The target is a biotin carboxylase N-terminal domain-containing protein from Bacillota, possibly just one domain of it: MIHKLFVANRGEIALRILRTCREMGITCVIGYSKADKESLPVLLADEAVCIGDSLASDSYLNAGSIIQAACLCGCDAIHPGFGFLSENAEFARMVEACGLVFVGPRWQV

The starting binder is an antibody Fv: VH: EVQLVESGAEVKKPGSSVKVSCKASGGTFSSLHLTWVRQAPGQGLEWVGGFFVFFGTANYAQKFQGRVTITADESTSTAYMELTSLTSEDTAVYYCARLPRPANLDEDPWGQGTLVTVSS VL: DIQLTQSPSSLSASVGDRVTITCQASQDIILRFNWYQQKPGKAPNLLIYDTSRLLTGVPSRFRGSGSGTDFTFTISSLQPEDIATYYCQQISLDSITFGQGTRLEIK

The site is largely helical. CDR-H2 covers target residues G64, I67, Q68 and C71, along with nearby M94, A97 and C98, while VL reaches V49, A69, L72, C73 and G74. Below, binder residues are labelled VH or VL, and unlabelled residues belong to the target. Numbering is sequential along each chain.

All structures and binding outcomes here are computed predictions, not measurements. Each trial makes replacements in the template, the best design so far, and is compared with it.

## Trial 1: VH F54Y + G56K

VH F54 lies against M94, A97 and C98, while VH G56 has no stable contact. The predicted effect is positive, and this variant becomes the template. The tyrosine keeps the same partners and the lysine gains none, so the contacts do not explain the gain.

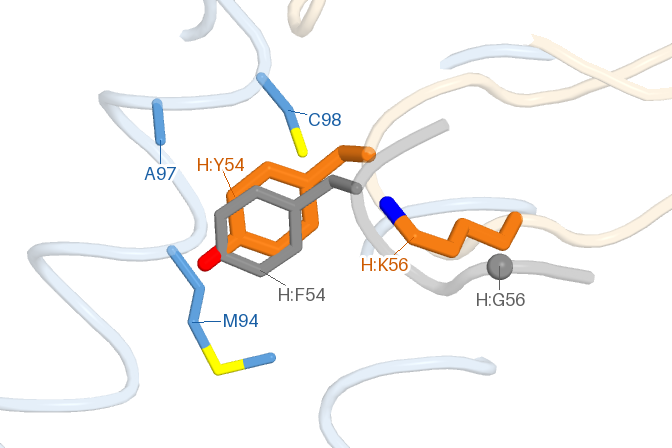
VH F54Y + G56K with M94, A97 and C98, showing old side chains in gray, new ones in orange and target residues in blue. The close-ups each come from a single predicted structure, whose polar contacts are dashed; some don't hold up in repeat predictions, and the text doesn't count them.

## Trial 2: VH Y54F + D108N + VL I30V

VH Y54 touches M94, A97 and C98; the other two positions have no lasting partners. The variant is predicted to bind worse and is dropped. The restored phenylalanine meets the same residues, VH N108 stays free, and VL V30 grazes E47. No contact clearly accounts for the loss.

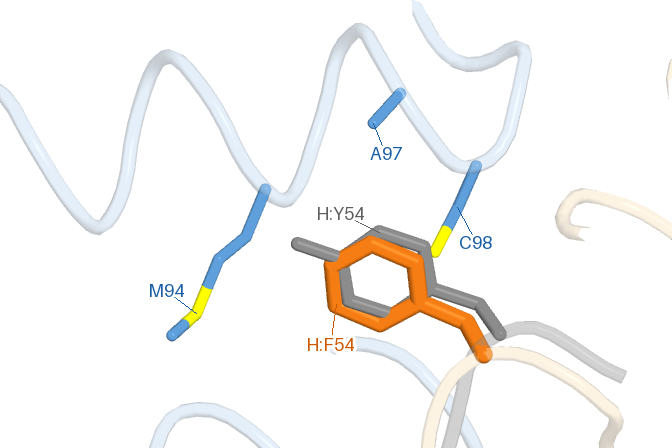
VH Y54F beside M94, A97 and C98.

## Trial 3: VH S30K + F55Y

VH S30 brushes A97, and VH F55 nestles among G64, I67, Q68 and C98. The predicted effect is strongly negative, so the template stays. The variant has no reliable modelled placement. A tyrosine hydroxyl may be costly to bury in this mostly nonpolar patch, though the lysine could also contribute.

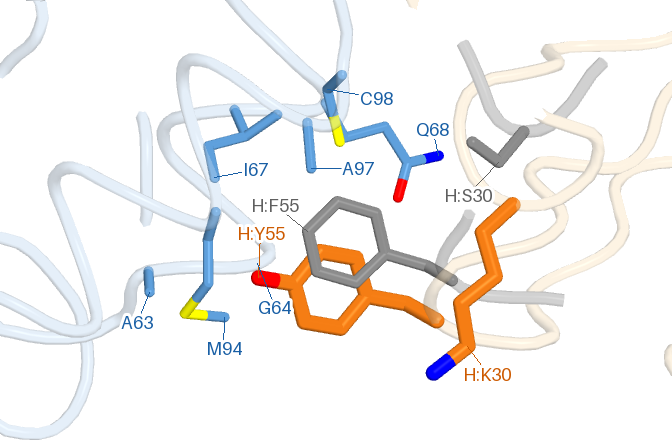
VH S30K + F55Y with G64, I67, Q68, A97 and C98.

## Trial 4: VH F55W + R101V + P102Q

VH F55 occupies the patch around I67, VH R101 hydrogen-bonds to the G99 backbone, and VH P102 rests on G74. These replacements are predicted to destabilize the complex and are discarded. The tryptophan additionally reaches A63 and M94, but the new CDR-H3 residues only skim the target. Losing the hydrogen bond may outweigh the wider contact, or the larger ring may fit less well.

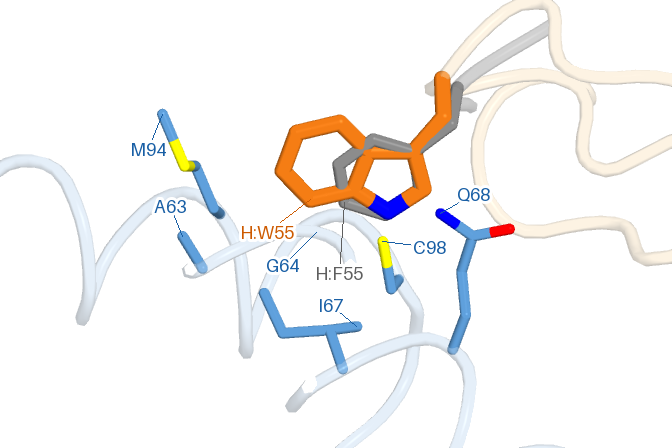
VH F55W among A63, G64, I67, Q68, M94 and C98.

## Trial 5: VH F52I + T57L + VL D50E

VH F52 contacts Q68, C71 and C98, VH T57 grazes Q68, and VL D50 forms a salt bridge with K4. This variant is predicted to bind much worse and is set aside. The salt bridge survives, but VH I52 keeps only Q68 and VH L57 has no stable partner. Contacts around L72 rearrange, and VH F55 loses Q68. Removing the broad ring plausibly changes how the whole Fv sits.

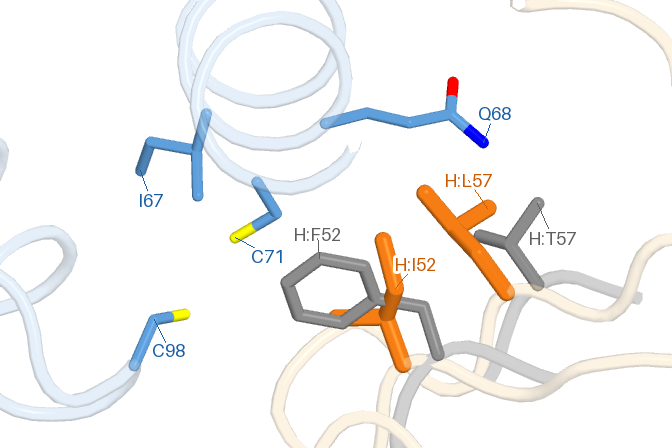
VH F52I + T57L with I67, Q68, C71 and C98.

## Trial 6: VH L99F + P102L

VH L99 leans on L72, and VH P102 on G74. The predicted effect is neutral, leaving the template in place. VH F99 still meets L72, VH L102 contacts H3 and K4 instead of G74, and VL L93 loses A69. The larger side chains appear to be accommodated without net benefit.

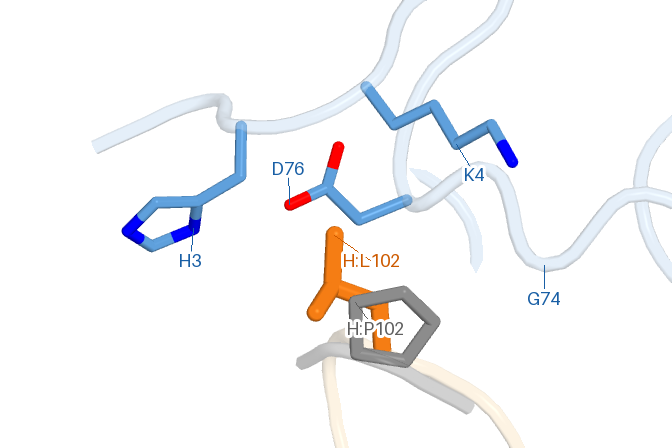
VH P102L near H3, K4, G74 and D76.

## Trial 7: VH P100F

VH P100, in CDR-H3, makes no persistent target contact. Its replacement is predicted to stabilize the complex and enters the template. The phenylalanine has no stable partner either, but VL L31 gains L72, and VH R101 trades its G99 hydrogen bond for contact with C71. This lone replacement probably acts indirectly, perhaps by freeing the loop from proline's backbone constraint.

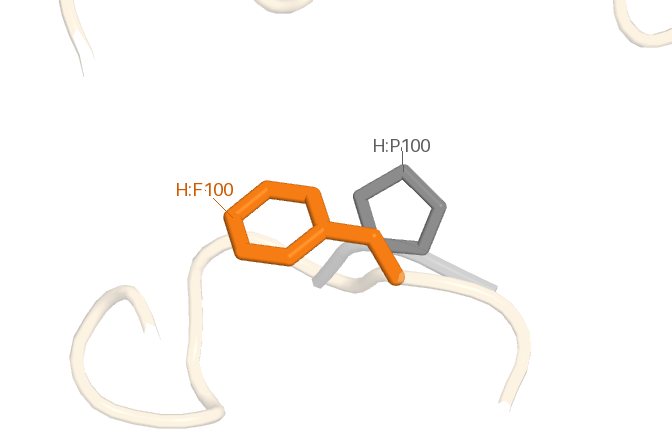
VH P100F, with no target residue close enough to draw.

## Trial 8: VH S30F + F55Y + VL L31F

VH S30 lightly touches A97, VH F55 fills the patch around I67, and VL L31 meets L72 and C73. Predicted binding is much worse, and the template is retained. No dependable pose emerges. VH F55Y is shared with trial 3, which casts suspicion on the hydroxyl, although neither trial isolates it.

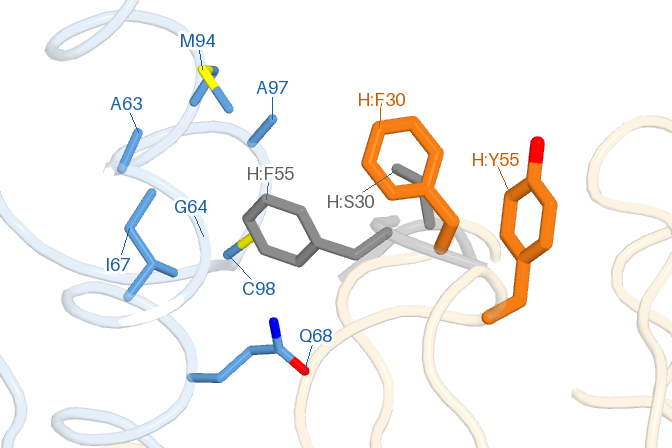
VH S30F + F55Y, overlaid on the template's pose, with G64, I67, Q68, A97 and C98.

## Trial 9: VL R53H

VL R53, in CDR-L2, has no regular partner on the target. Predicted binding is essentially unchanged, and the replacement is not kept. Histidine finds no partner either, which likely explains the indifference.

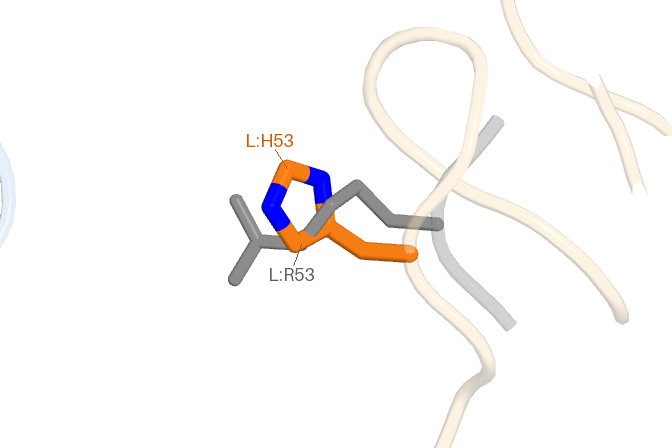
VL R53H, with no target residue within drawing range.

## Trial 10: VH F52S + Y54R

VH F52 lies against Q68 and C71, and VH Y54 against M94, A97 and C98. The pair is predicted to destabilize the complex greatly and is rejected. The binder cannot be placed with confidence. A small polar serine and a charged arginine are probably poor substitutes for rings covering a largely nonpolar surface.

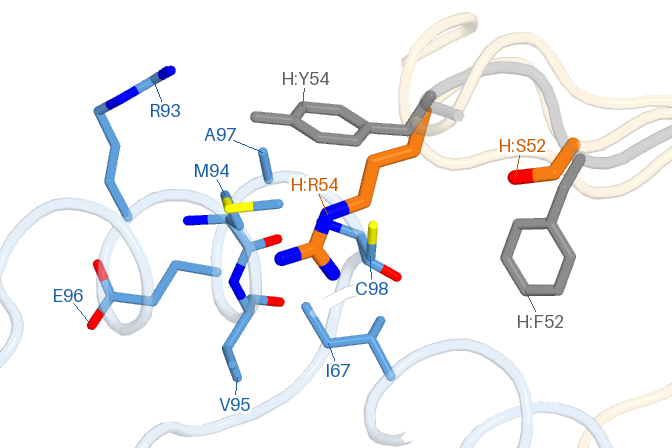
VH F52S + Y54R, overlaid on the template's pose, with I67, R93, M94, A97 and C98.

## Trial 11: VH V53P + T57N + VL S92G

VH V53 lacks a stable contact, VH T57 hydrogen-bonds to Q68, and VL S92 brushes L72. The variant is predicted to bind about as well as the template, which stays. VH N57 preserves the hydrogen bond and also rests against Q68, while VL L93 loses L72. These small changes may cancel.

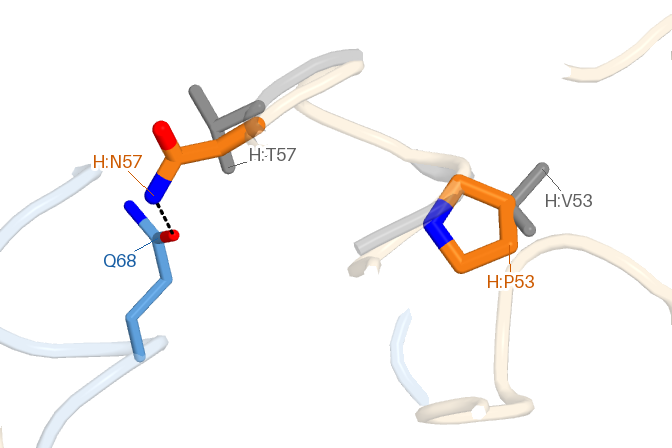
VH V53P + T57N with Q68.

## Trial 12: VH Y54F + VL I29T + R53Y

VH Y54 covers M94, A97 and C98; neither VL residue consistently reaches the target. The variant is predicted to bind better and becomes the template. VH F54 keeps those partners, and the new VL residues acquire none. Elsewhere, VH R101 exchanges C71 for its G99 backbone hydrogen bond, and VL I91 takes over L72 from VL L93. The benefit may be indirect, and no single replacement can be credited: VH Y54F also appears in trial 2, with the opposite outcome.

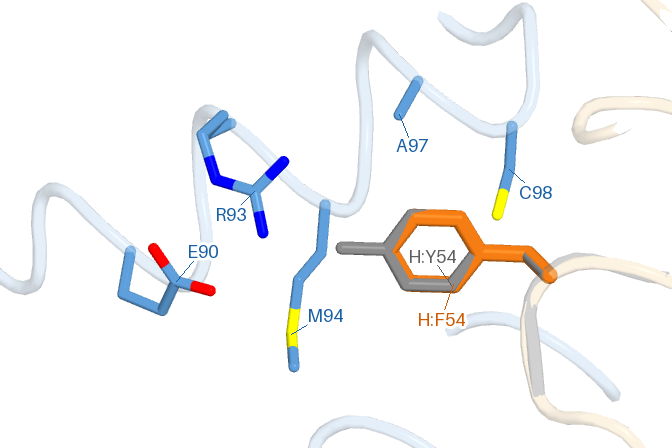
VH Y54F with E90, R93, M94, A97 and C98.

## Trial 13: VL L31V + L93F

VL L31 spans V49, L72 and C73, while VL L93 touches V49 and A69. The predicted effect is negative, so both leucines stay. VL F93 adds L72, but VL V31 retains only C73. Valine may be too short to cover this surface, with the added ring unable to compensate.

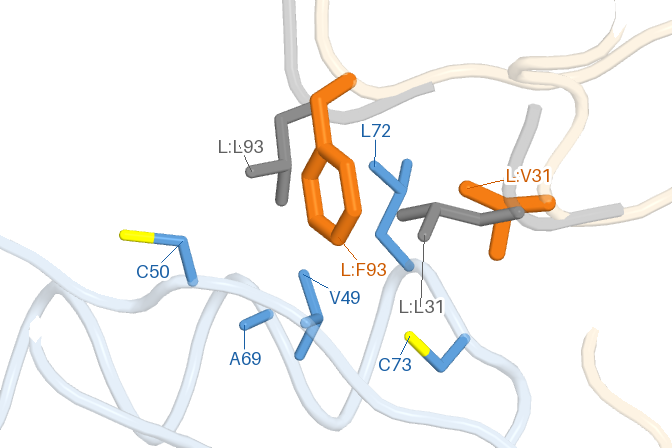
VL L31V + L93F with V49, C50, A69, L72 and C73.

## Trial 14: VH F55L + A103N + VL L93Y

VH F55 contacts G64, I67, Q68 and C98, VH A103 has no lasting partner, and VL L93 meets V49 and A69. Together the replacements are predicted to destabilize the complex, and none is kept. VH L55 holds only I67 and Q68, VH N103 reaches D76, and VL Y93 swaps V49 for L72. Thinner nonpolar coverage may outweigh the gains, which include a hydrogen bond from VH S30 to the A97 backbone.

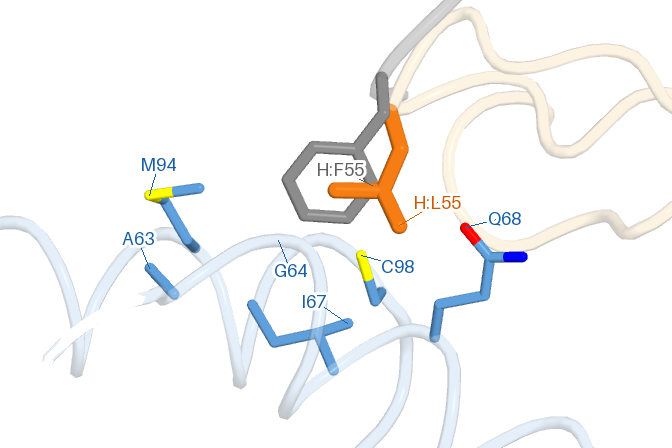
VH F55L among A63, G64, I67, Q68, M94 and C98.

## Trial 15: VH R101W + VL R32S

VH R101 hydrogen-bonds to the backbone of C98 and G99, and VL R32 lies along C73 and G74. The predicted effect is strongly negative, and both arginines stay. VL S32 hydrogen-bonds to the L72 backbone, but VH W101 has no stable contact and VH F55 loses C98. VL D50 gains a salt bridge with K4 yet approaches the like-charged E47. The arginines' reach and positive charge may both matter.

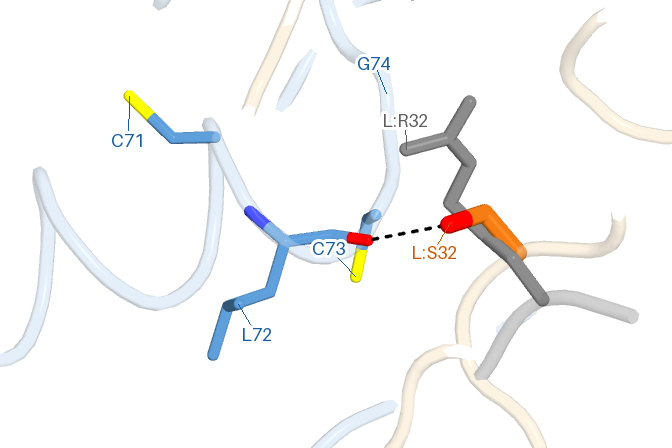
VL R32S beside C71, L72, C73 and G74.

## Trial 16: VH S31G + F52Y + R101G

VH S31 touches C98, VH F52 meets Q68, C71 and L72, and VH R101 bonds to the C98 and G99 backbone. The variant is predicted to bind much worse and is dropped. VH G31 only grazes A97 and C98, VH Y52 loses L72, and VH G101 has no lasting contact, though VH P102 gains C75. Lost hydrogen bonds and more flexible loops are plausible causes.

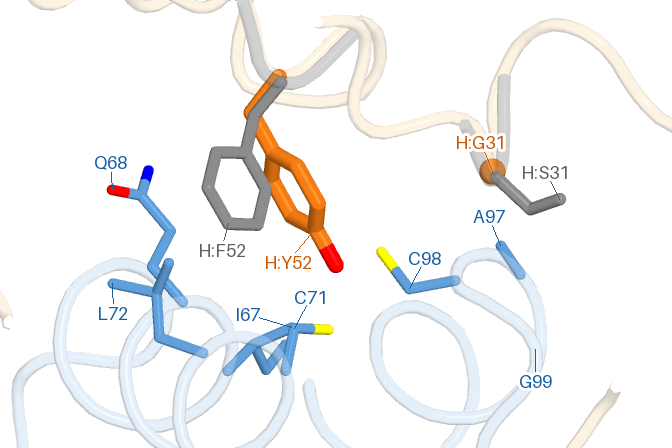
VH S31G + F52Y with Q68, C71, L72, A97 and C98.

## The resulting design

The best design is the template from trial 12: VH: EVQLVESGAEVKKPGSSVKVSCKASGGTFSSLHLTWVRQAPGQGLEWVGGFFVFFKTANYAQKFQGRVTITADESTSTAYMELTSLTSEDTAVYYCARLFRPANLDEDPWGQGTLVTVSS VL: DIQLTQSPSSLSASVGDRVTITCQASQDTILRFNWYQQKPGKAPNLLIYDTSYLLTGVPSRFRGSGSGTDFTFTISSLQPEDIATYYCQQISLDSITFGQGTRLEIK

It carries VH G56K + P100F + VL I29T + R53Y, with VH position 54 back at phenylalanine. It is predicted to bind much better than the start, and its interface is modelled with confidence.

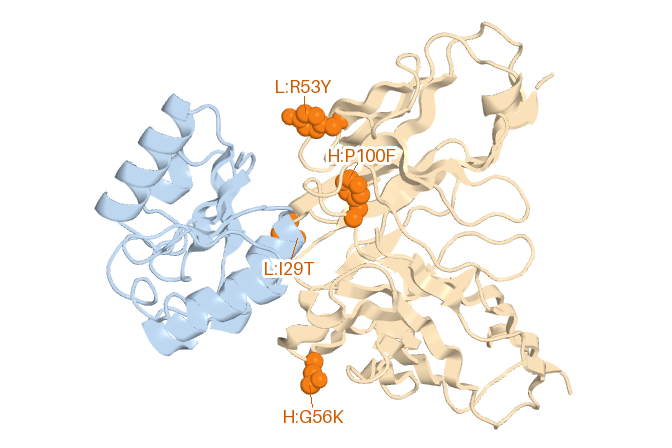
The final complex, with the target in pale blue, the binder in pale orange and side chains that differ from the start as orange spheres.

## What this target wants

The predictions favor an aromatic CDR-H2 on the helical surface: VH F52 against Q68, C71 and L72, phenylalanine or tyrosine at VH 54 over M94, A97 and C98, and VH F55 by G64 and I67. Aliphatic VL L31, I91 and L93 together cover V49, A69, L72 and C73. Around these, they favor threonine or asparagine at VH 57 to bond with Q68, VH R101 to reach the C98 and G99 backbone, and VL R32 along C73 and G74.

The retained replacements all lack stable target contacts, suggesting that gains come from adjusting the loops around a preserved interface. The predictions argue against removing the CDR-H2 rings, resizing VH F55, adding a hydroxyl to VH F52 or F55, shortening VL L31, or replacing either interface arginine. Each of these cautions rests on trials that combine replacements.